Client: The site is on the MIF4G domain of the housefly male determiner protein Mdmd(Y), where helices mix oily side chains with polar and positively charged ones. How does a minibinder cover the first kind while accommodating the rest?

Target: KKYIHGYINKVNVDSVAVITRKLLKDNIVRGRGVLCHSIIQAQATSPKFTHVYAAMVAIINSKFPNIGELLLKRLVIQFKRAFGCNDKTVCLTSSHFIAHLVNQRVAHEILALEILTLLIESPTDDNVEVAITFLKECGMKLTEVSSDRVGGIFELLKNILHQGKLDKRVQYMIKVLFQVRRDG

Starting binder: MSEEEYTEEEVAEKLRELLQSIIDSLSRGDEIDIDEIEAQLEEFKEFVDNYPDLRDPDFIIRIIARFREER

The two are predicted to dock like this:
Amino acid sequence: KKYIHGYINKVNVDSVAVITRKLLKDNIVRGRGVLCHSIIQAQATSPKFTHVYAAMVAIINSKFPNIGELLLKRLVIQFKRAFGCNDKTVCLTSSHFIAHLVNQRVAHEILALEILTLLIESPTDDNVEVAITFLKECGMKLTEVSSDRVGGIFELLKNILHQGKLDKRVQYMIKVLFQVRRDG
Amino acid sequence: MSEEEYTEEEVAEKLRELLQSIIDSLSRGDEIDIDEIEAQLEEFKEFVDNYPDLRDPDFIIRIIARFREER
Repeated sequence: KKYIHGYINKVNVDSVAVITRKLLKDNIVRGRGVLCHSIIQAQATSPKFTHVYAAMVAIINSKFPNIGELLLKRLVIQFKRAFGCNDKTVCLTSSHFIAHLVNQRVAHEILALEILTLLIESPTDDNVEVAITFLKECGMKLTEVSSDRVGGIFELLKNILHQGKLDKRVQYMIKVLFQVRRDG
Repeated sequence: MSEEEYTEEEVAEKLRELLQSIIDSLSRGDEIDIDEIEAQLEEFKEFVDNYPDLRDPDFIIRIIARFREER
């Protein structure tokens, strides 16, 4: 890096330890970033194994809470950007990972409820599909910890279904979700 | 039912080894080797992608229980 060369040029005997610690601290920050990036990339390219990567993160987070916090923050940013850009694929993969992090208690259930609310308040075909998929992945956990709020989400979906503005495929997805909920 | 497939116990032990190597590298703090962590993560992903039994959520739950019991 260019700034590393600048440090070396300014070094004297008493400052060597300070400069060395600064270079090592930069390595720690990069290491955490590379880890988080690599995990998110691995999940996105193999979404059928999302629960594996969420379990991995849960174990890492138990020993290094700052890493779990960084990974979750990056996922939320990624989801928000994808939502704003109408990038359905990234909305699905990022929310899928977040759902499993909620199941693993790395992410608080309030985050899941906020994501569902965001998607349902702008009920396009894509946003509703993302919400249904997300709810399928973490709905059981959410019901355990916040059954009243989950009930409210389902009432909003029911109202959206009755408005009849959604594509028929997405309407069917809602109907299947309600059937799964009734059956257990 | 290939003789070349790992047993559940062998898959669990391999995942433990791969995850532990990442944890050990992270435990070095100031001495973290970024290239090593990247390689360890690539190896983890490669193993996971090649063992479709890991798609089974019940299997991964049992593996997590093992990691937590060792604490």

Consultant: Comparing each variant with the best design so far offers clues. Every structure and outcome here is computed, and none is measured.

Client: True or false: the binder edit L54S strengthens binding.

Consultant: False; predicted binding gets far weaker. The loop leucine rests against target F49, and its backbone hydrogen-bonds to target H51. With serine, no reliable binding pose emerges, probably because a small polar side chain cannot cover the aromatic ring.

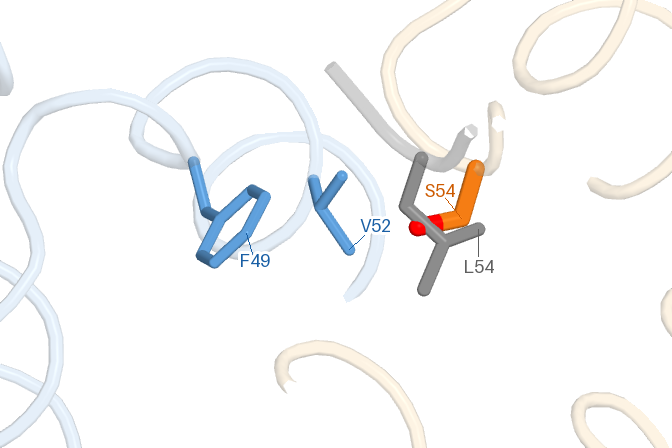
L54S beside target F49 and V52, with the old side chain gray, the new one orange and target residues blue. The close-ups each come from a single predicted structure, whose polar contacts are dashed; the discussion ignores those that don't recur across predictions.

Client: Are E38A, K45N, D49H and L54I together expected to enhance or reduce affinity?

Consultant: They are expected to reduce it sharply. Originally, E38 touches target V34, K45 and D49 hydrogen-bond to target S46, K45 also bonds to target T45, and L54 covers target F49. The variant cannot be placed with confidence, and no single edit can be blamed.

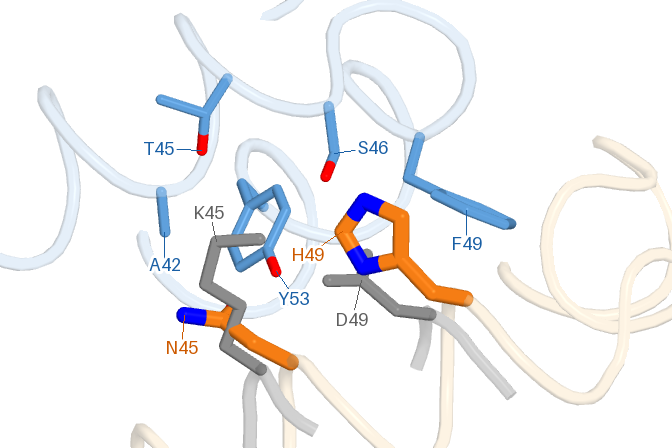
K45N and D49H, overlaid on the earlier pose, near target T45, S46 and F49.

Client: Pick the word for binding with D49L: stronger or weaker?

Consultant: Neither; it is predicted to be about equal, so the starting design stays. This second-helix position trades its hydrogen bond to target S46 for contact with target F49. Binder K45 also loses its bond to S46, and binder R55 ends up near the like-charged target K48. These changes may cancel out.

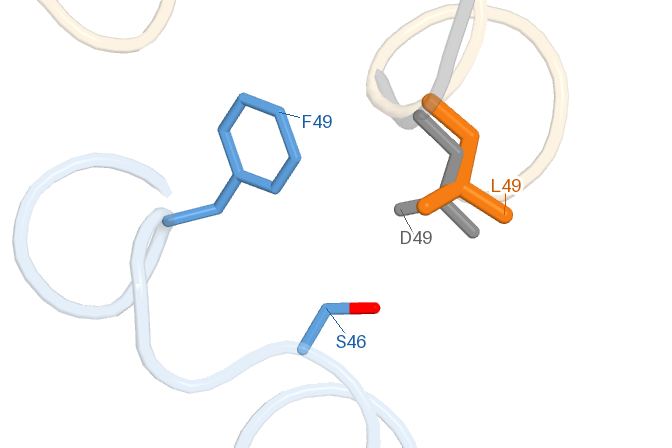
D49L beside target S46 and F49.

Client: For deciding what to keep, should E38Q bind worse than the best design so far?

Consultant: Yes, far worse in the prediction. E38, on the second helix, lies against target V34, while the variant has no dependable pose. Glutamine keeps the size but drops the charge, so charge may matter, though that contact doesn't explain why.

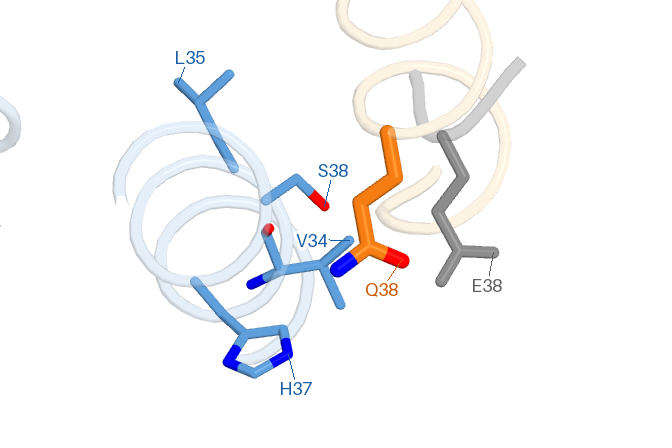
E38Q, overlaid on the earlier pose, near target V34, H37 and S38.

Client: Is binding worse or better with I34E, D49H, R55Y and D56Q?

Consultant: Predicted binding is much worse, with no convincing complex. I34 originally fits against target R30, G31 and V34, while the other positions lie near target S46, F49 and H51. Putting a charge in isoleucine's snug spot could be costly, but the edits aren't separated.

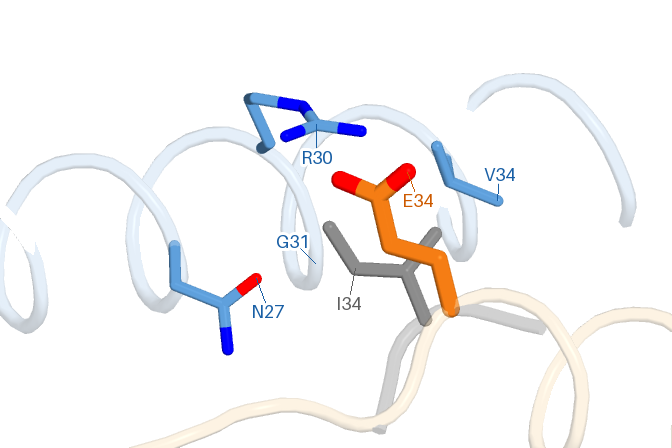
I34E, overlaid on the earlier pose, near target R30, G31 and V34.

Client: Does R55M make the association less stable?

Consultant: No, the modelled association becomes more stable, and R55M is carried forward. Both loop residues touch target K48 and F49 and make a backbone hydrogen bond to target H51. Methionine plausibly preserves the long side chain's packing while removing a positive charge beside the lysine.

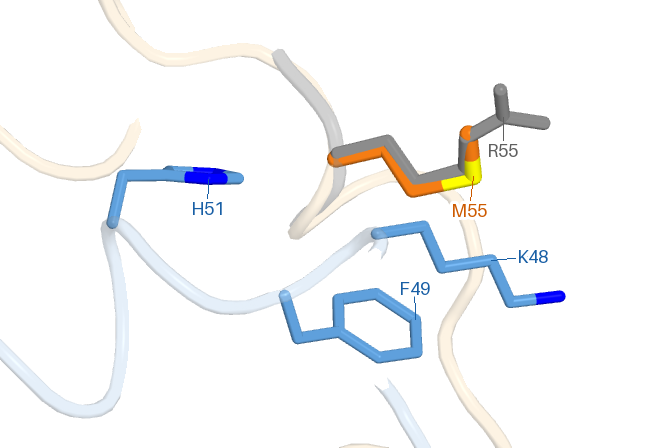
R55M beside target K48, F49 and H51.

Client: True or false: adding I22G strengthens binding.

Consultant: False; computed binding is far weaker, and the pose becomes uncertain. I22 only grazes target L35, M56 and I60, so contacts explain little. Glycine may destabilize the first helix or leave a cavity.

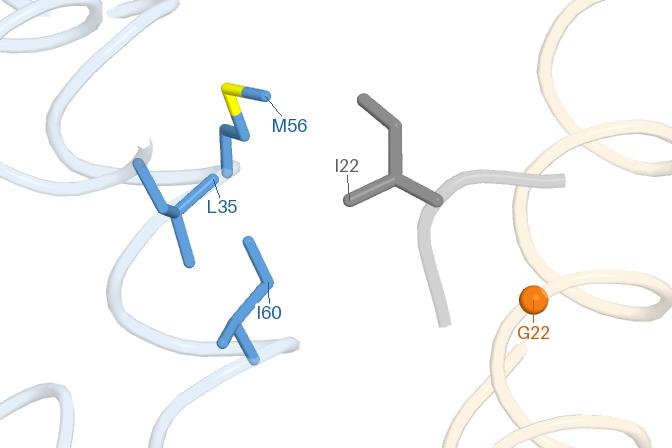
I22G, overlaid on the earlier pose, near target L35, M56 and I60.

Client: Would you expect L19M, D33S, L41A and K45R to raise or lower affinity?

Consultant: They are expected to lower it greatly, leaving no trustworthy pose. Beforehand, L19 meets target M56, I59 and I60, L41 meets target L35, S38 and I39, and K45 bonds to target T45 and S46. D33 has no lasting contact. Shrinking L41 could open a gap, but the other edits may contribute.

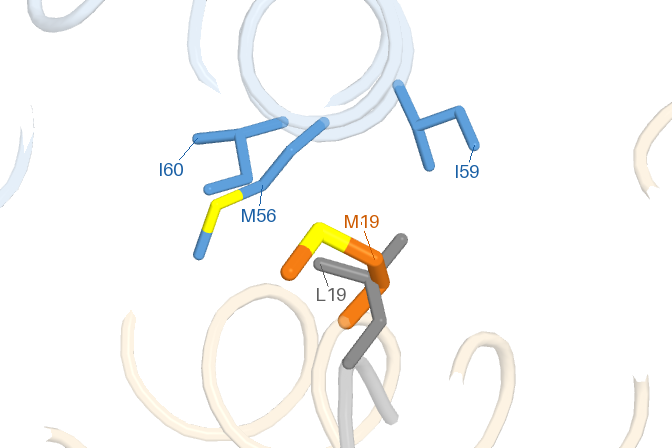
L19M, overlaid on the earlier pose, near target M56, I59 and I60.

Client: Stronger or weaker with I23K, S27F, K45I and V48F?

Consultant: Far weaker by prediction, with no settled placement. I23K puts a positive charge where isoleucine touches target K63, and K45I removes a hydrogen-bond donor. The phenylalanines add bulk near target F64, F49 and V52. Any of these could hurt.

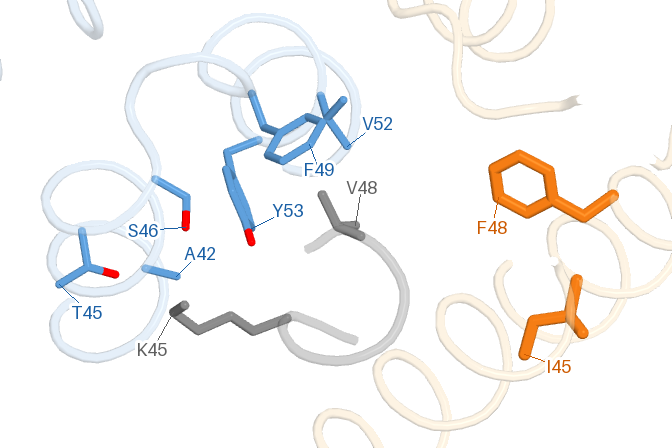
K45I and V48F, overlaid on the earlier pose, near target T45, S46, F49 and V52.

Client: Should L19Q bind worse than the best design so far?

Consultant: Yes, it is predicted to bind far worse, and its pose is unresolved. This first-helix leucine covers target M56, I59 and I60. That oily patch probably offers glutamine's amide nothing to replace its hydrogen bonds with water.

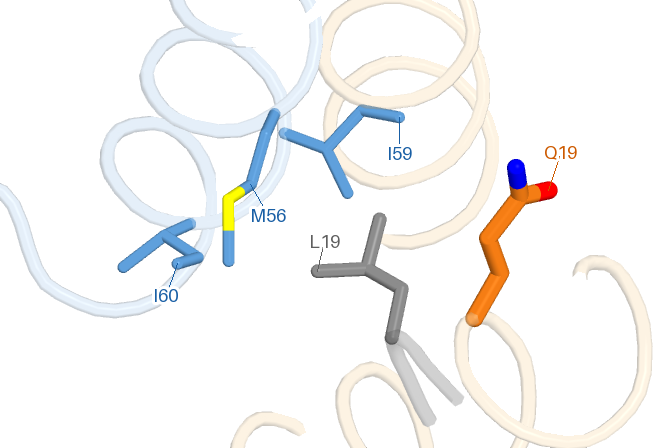
L19Q, overlaid on the earlier pose, near target M56, I59 and I60.

Client: Is binding worse or better with I32V?

Consultant: Much worse, as modelled. The loop's backbone hydrogen bond to target N27 disappears, and valine merely brushes target N27 and G31. Binder K45 also loses its bonds to target T45 and S46, suggesting that this small trim shifts how the binder sits.

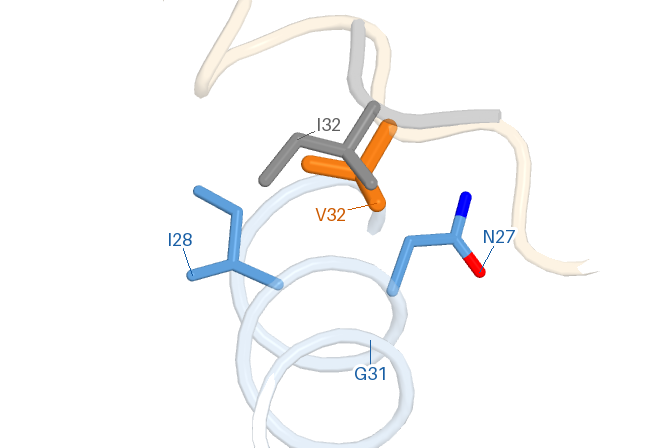
I32V beside target N27, I28 and G31.

Client: Does L41M destabilize the association?

Consultant: No, it is predicted to stabilize it, and L41M joins R55M. From the second helix, methionine keeps leucine's contacts with target L35, S38 and I39 and also reaches target M56. Binder I22 now settles against target L35. A longer, flexible side chain seems to fill this hollow better.

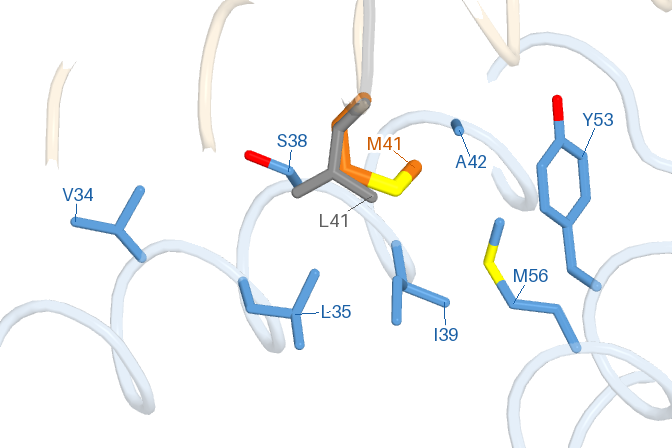
L41M beside target L35, S38, I39 and M56.

Client: True or false: S27Y, E31R, V48Y and P57S together strengthen binding.

Consultant: False; predicted binding falls steeply, with no credible pose. V48 sits against target F49, while the other positions only skim the target. Tyrosine may crowd that spot, but both variants with an aromatic at 48 also carry one at 27, so the cause stays open.

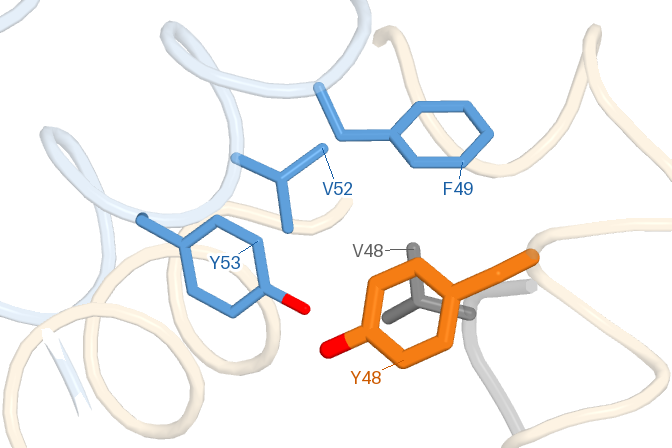
V48Y, overlaid on the earlier pose, near target F49, V52 and Y53.

Client: Is I34P expected to enhance or reduce affinity?

Consultant: It is expected to reduce it, so it is set aside. At the start of the second helix, isoleucine contacts target N27, R30 and V34, whereas proline hardly reaches V34. Binder D30 loses target L24, and hydrogen bonds from binder I32 and K45 to target N27 and T45 vanish. A new bond from binder R68 to target Q104 apparently cannot compensate.

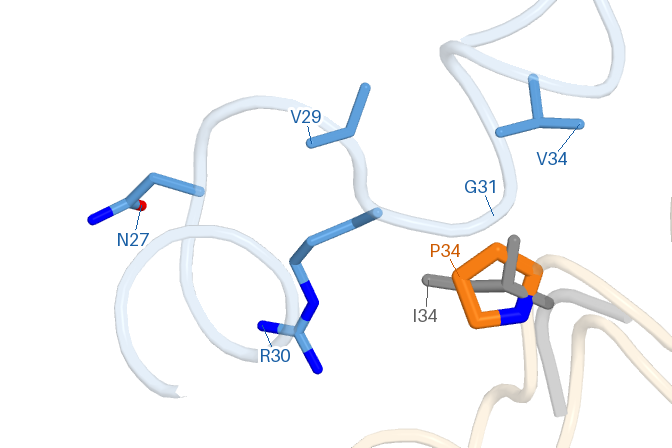
I34P beside target N27, R30 and V34.

Client: Stronger or weaker when I34P comes with D56S, I61Q and I64V?

Consultant: Stronger in the prediction, and all four are kept. Proline now rests on target R30 and G31. S56, like the aspartate, grazes target H51. On the third helix, Q61 newly brushes target Q104, V64 keeps target I59 but loses A55, and R68 gains contact with I59 and a bond to Q104. Binder L19, I22 and I32 lose their links to target I60, L35 and N27, respectively. Since I34P alone scores a predicted loss despite the same R68 bond, the companion edits presumably matter, but none can be singled out.

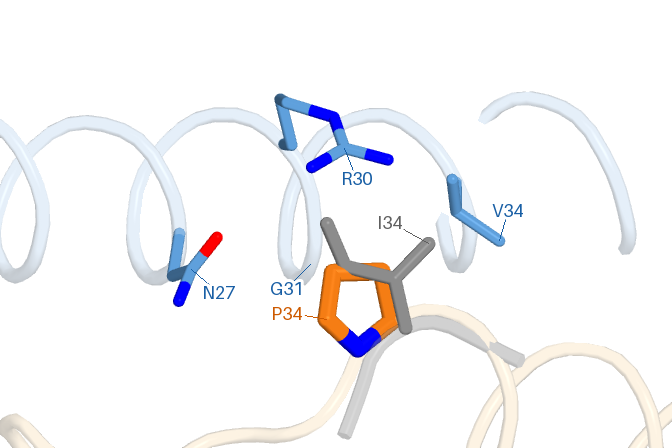
I34P beside target R30, G31 and V34.

Client: Which design is best overall?

Consultant: That one, carrying I34P, L41M, R55M, D56S, I61Q and I64V. It is predicted to bind far better than the start, with a confidently modelled interface.

Final binder: MSEEEYTEEEVAEKLRELLQSIIDSLSRGDEIDPDEIEAQMEEFKEFVDNYPDLMSPDFIQRIVARFREER

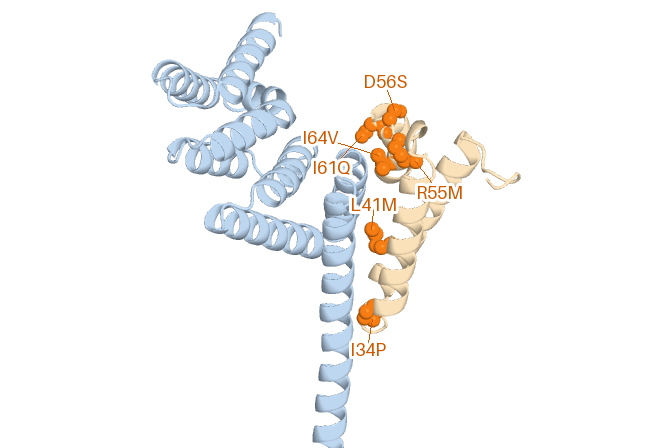
The final complex, with the target pale blue, the binder pale orange and side chains that differ from the start as orange spheres.

Client: What does this target want from a binder?

Consultant: The predictions favor a broad hydrophobic face. Binder L26, I37 and M41 surround target L35, M41 and F44 cover target M56, and L19, V64 and F67 gather on target I59. Flexible methionine suits binder position 41, and uncharged methionine suits 55. Binder D49's hydrogen bond appears replaceable by packing.

They also favor keeping binder L19, I22, I32, E38 and L54. That means avoiding polar replacements at 19 and 54, smaller side chains at 22 and 32, and loss of the charge at 38. Aromatics at 27 and 48 are suspect, though never isolated, and proline at 34 is favored only alongside its companion edits.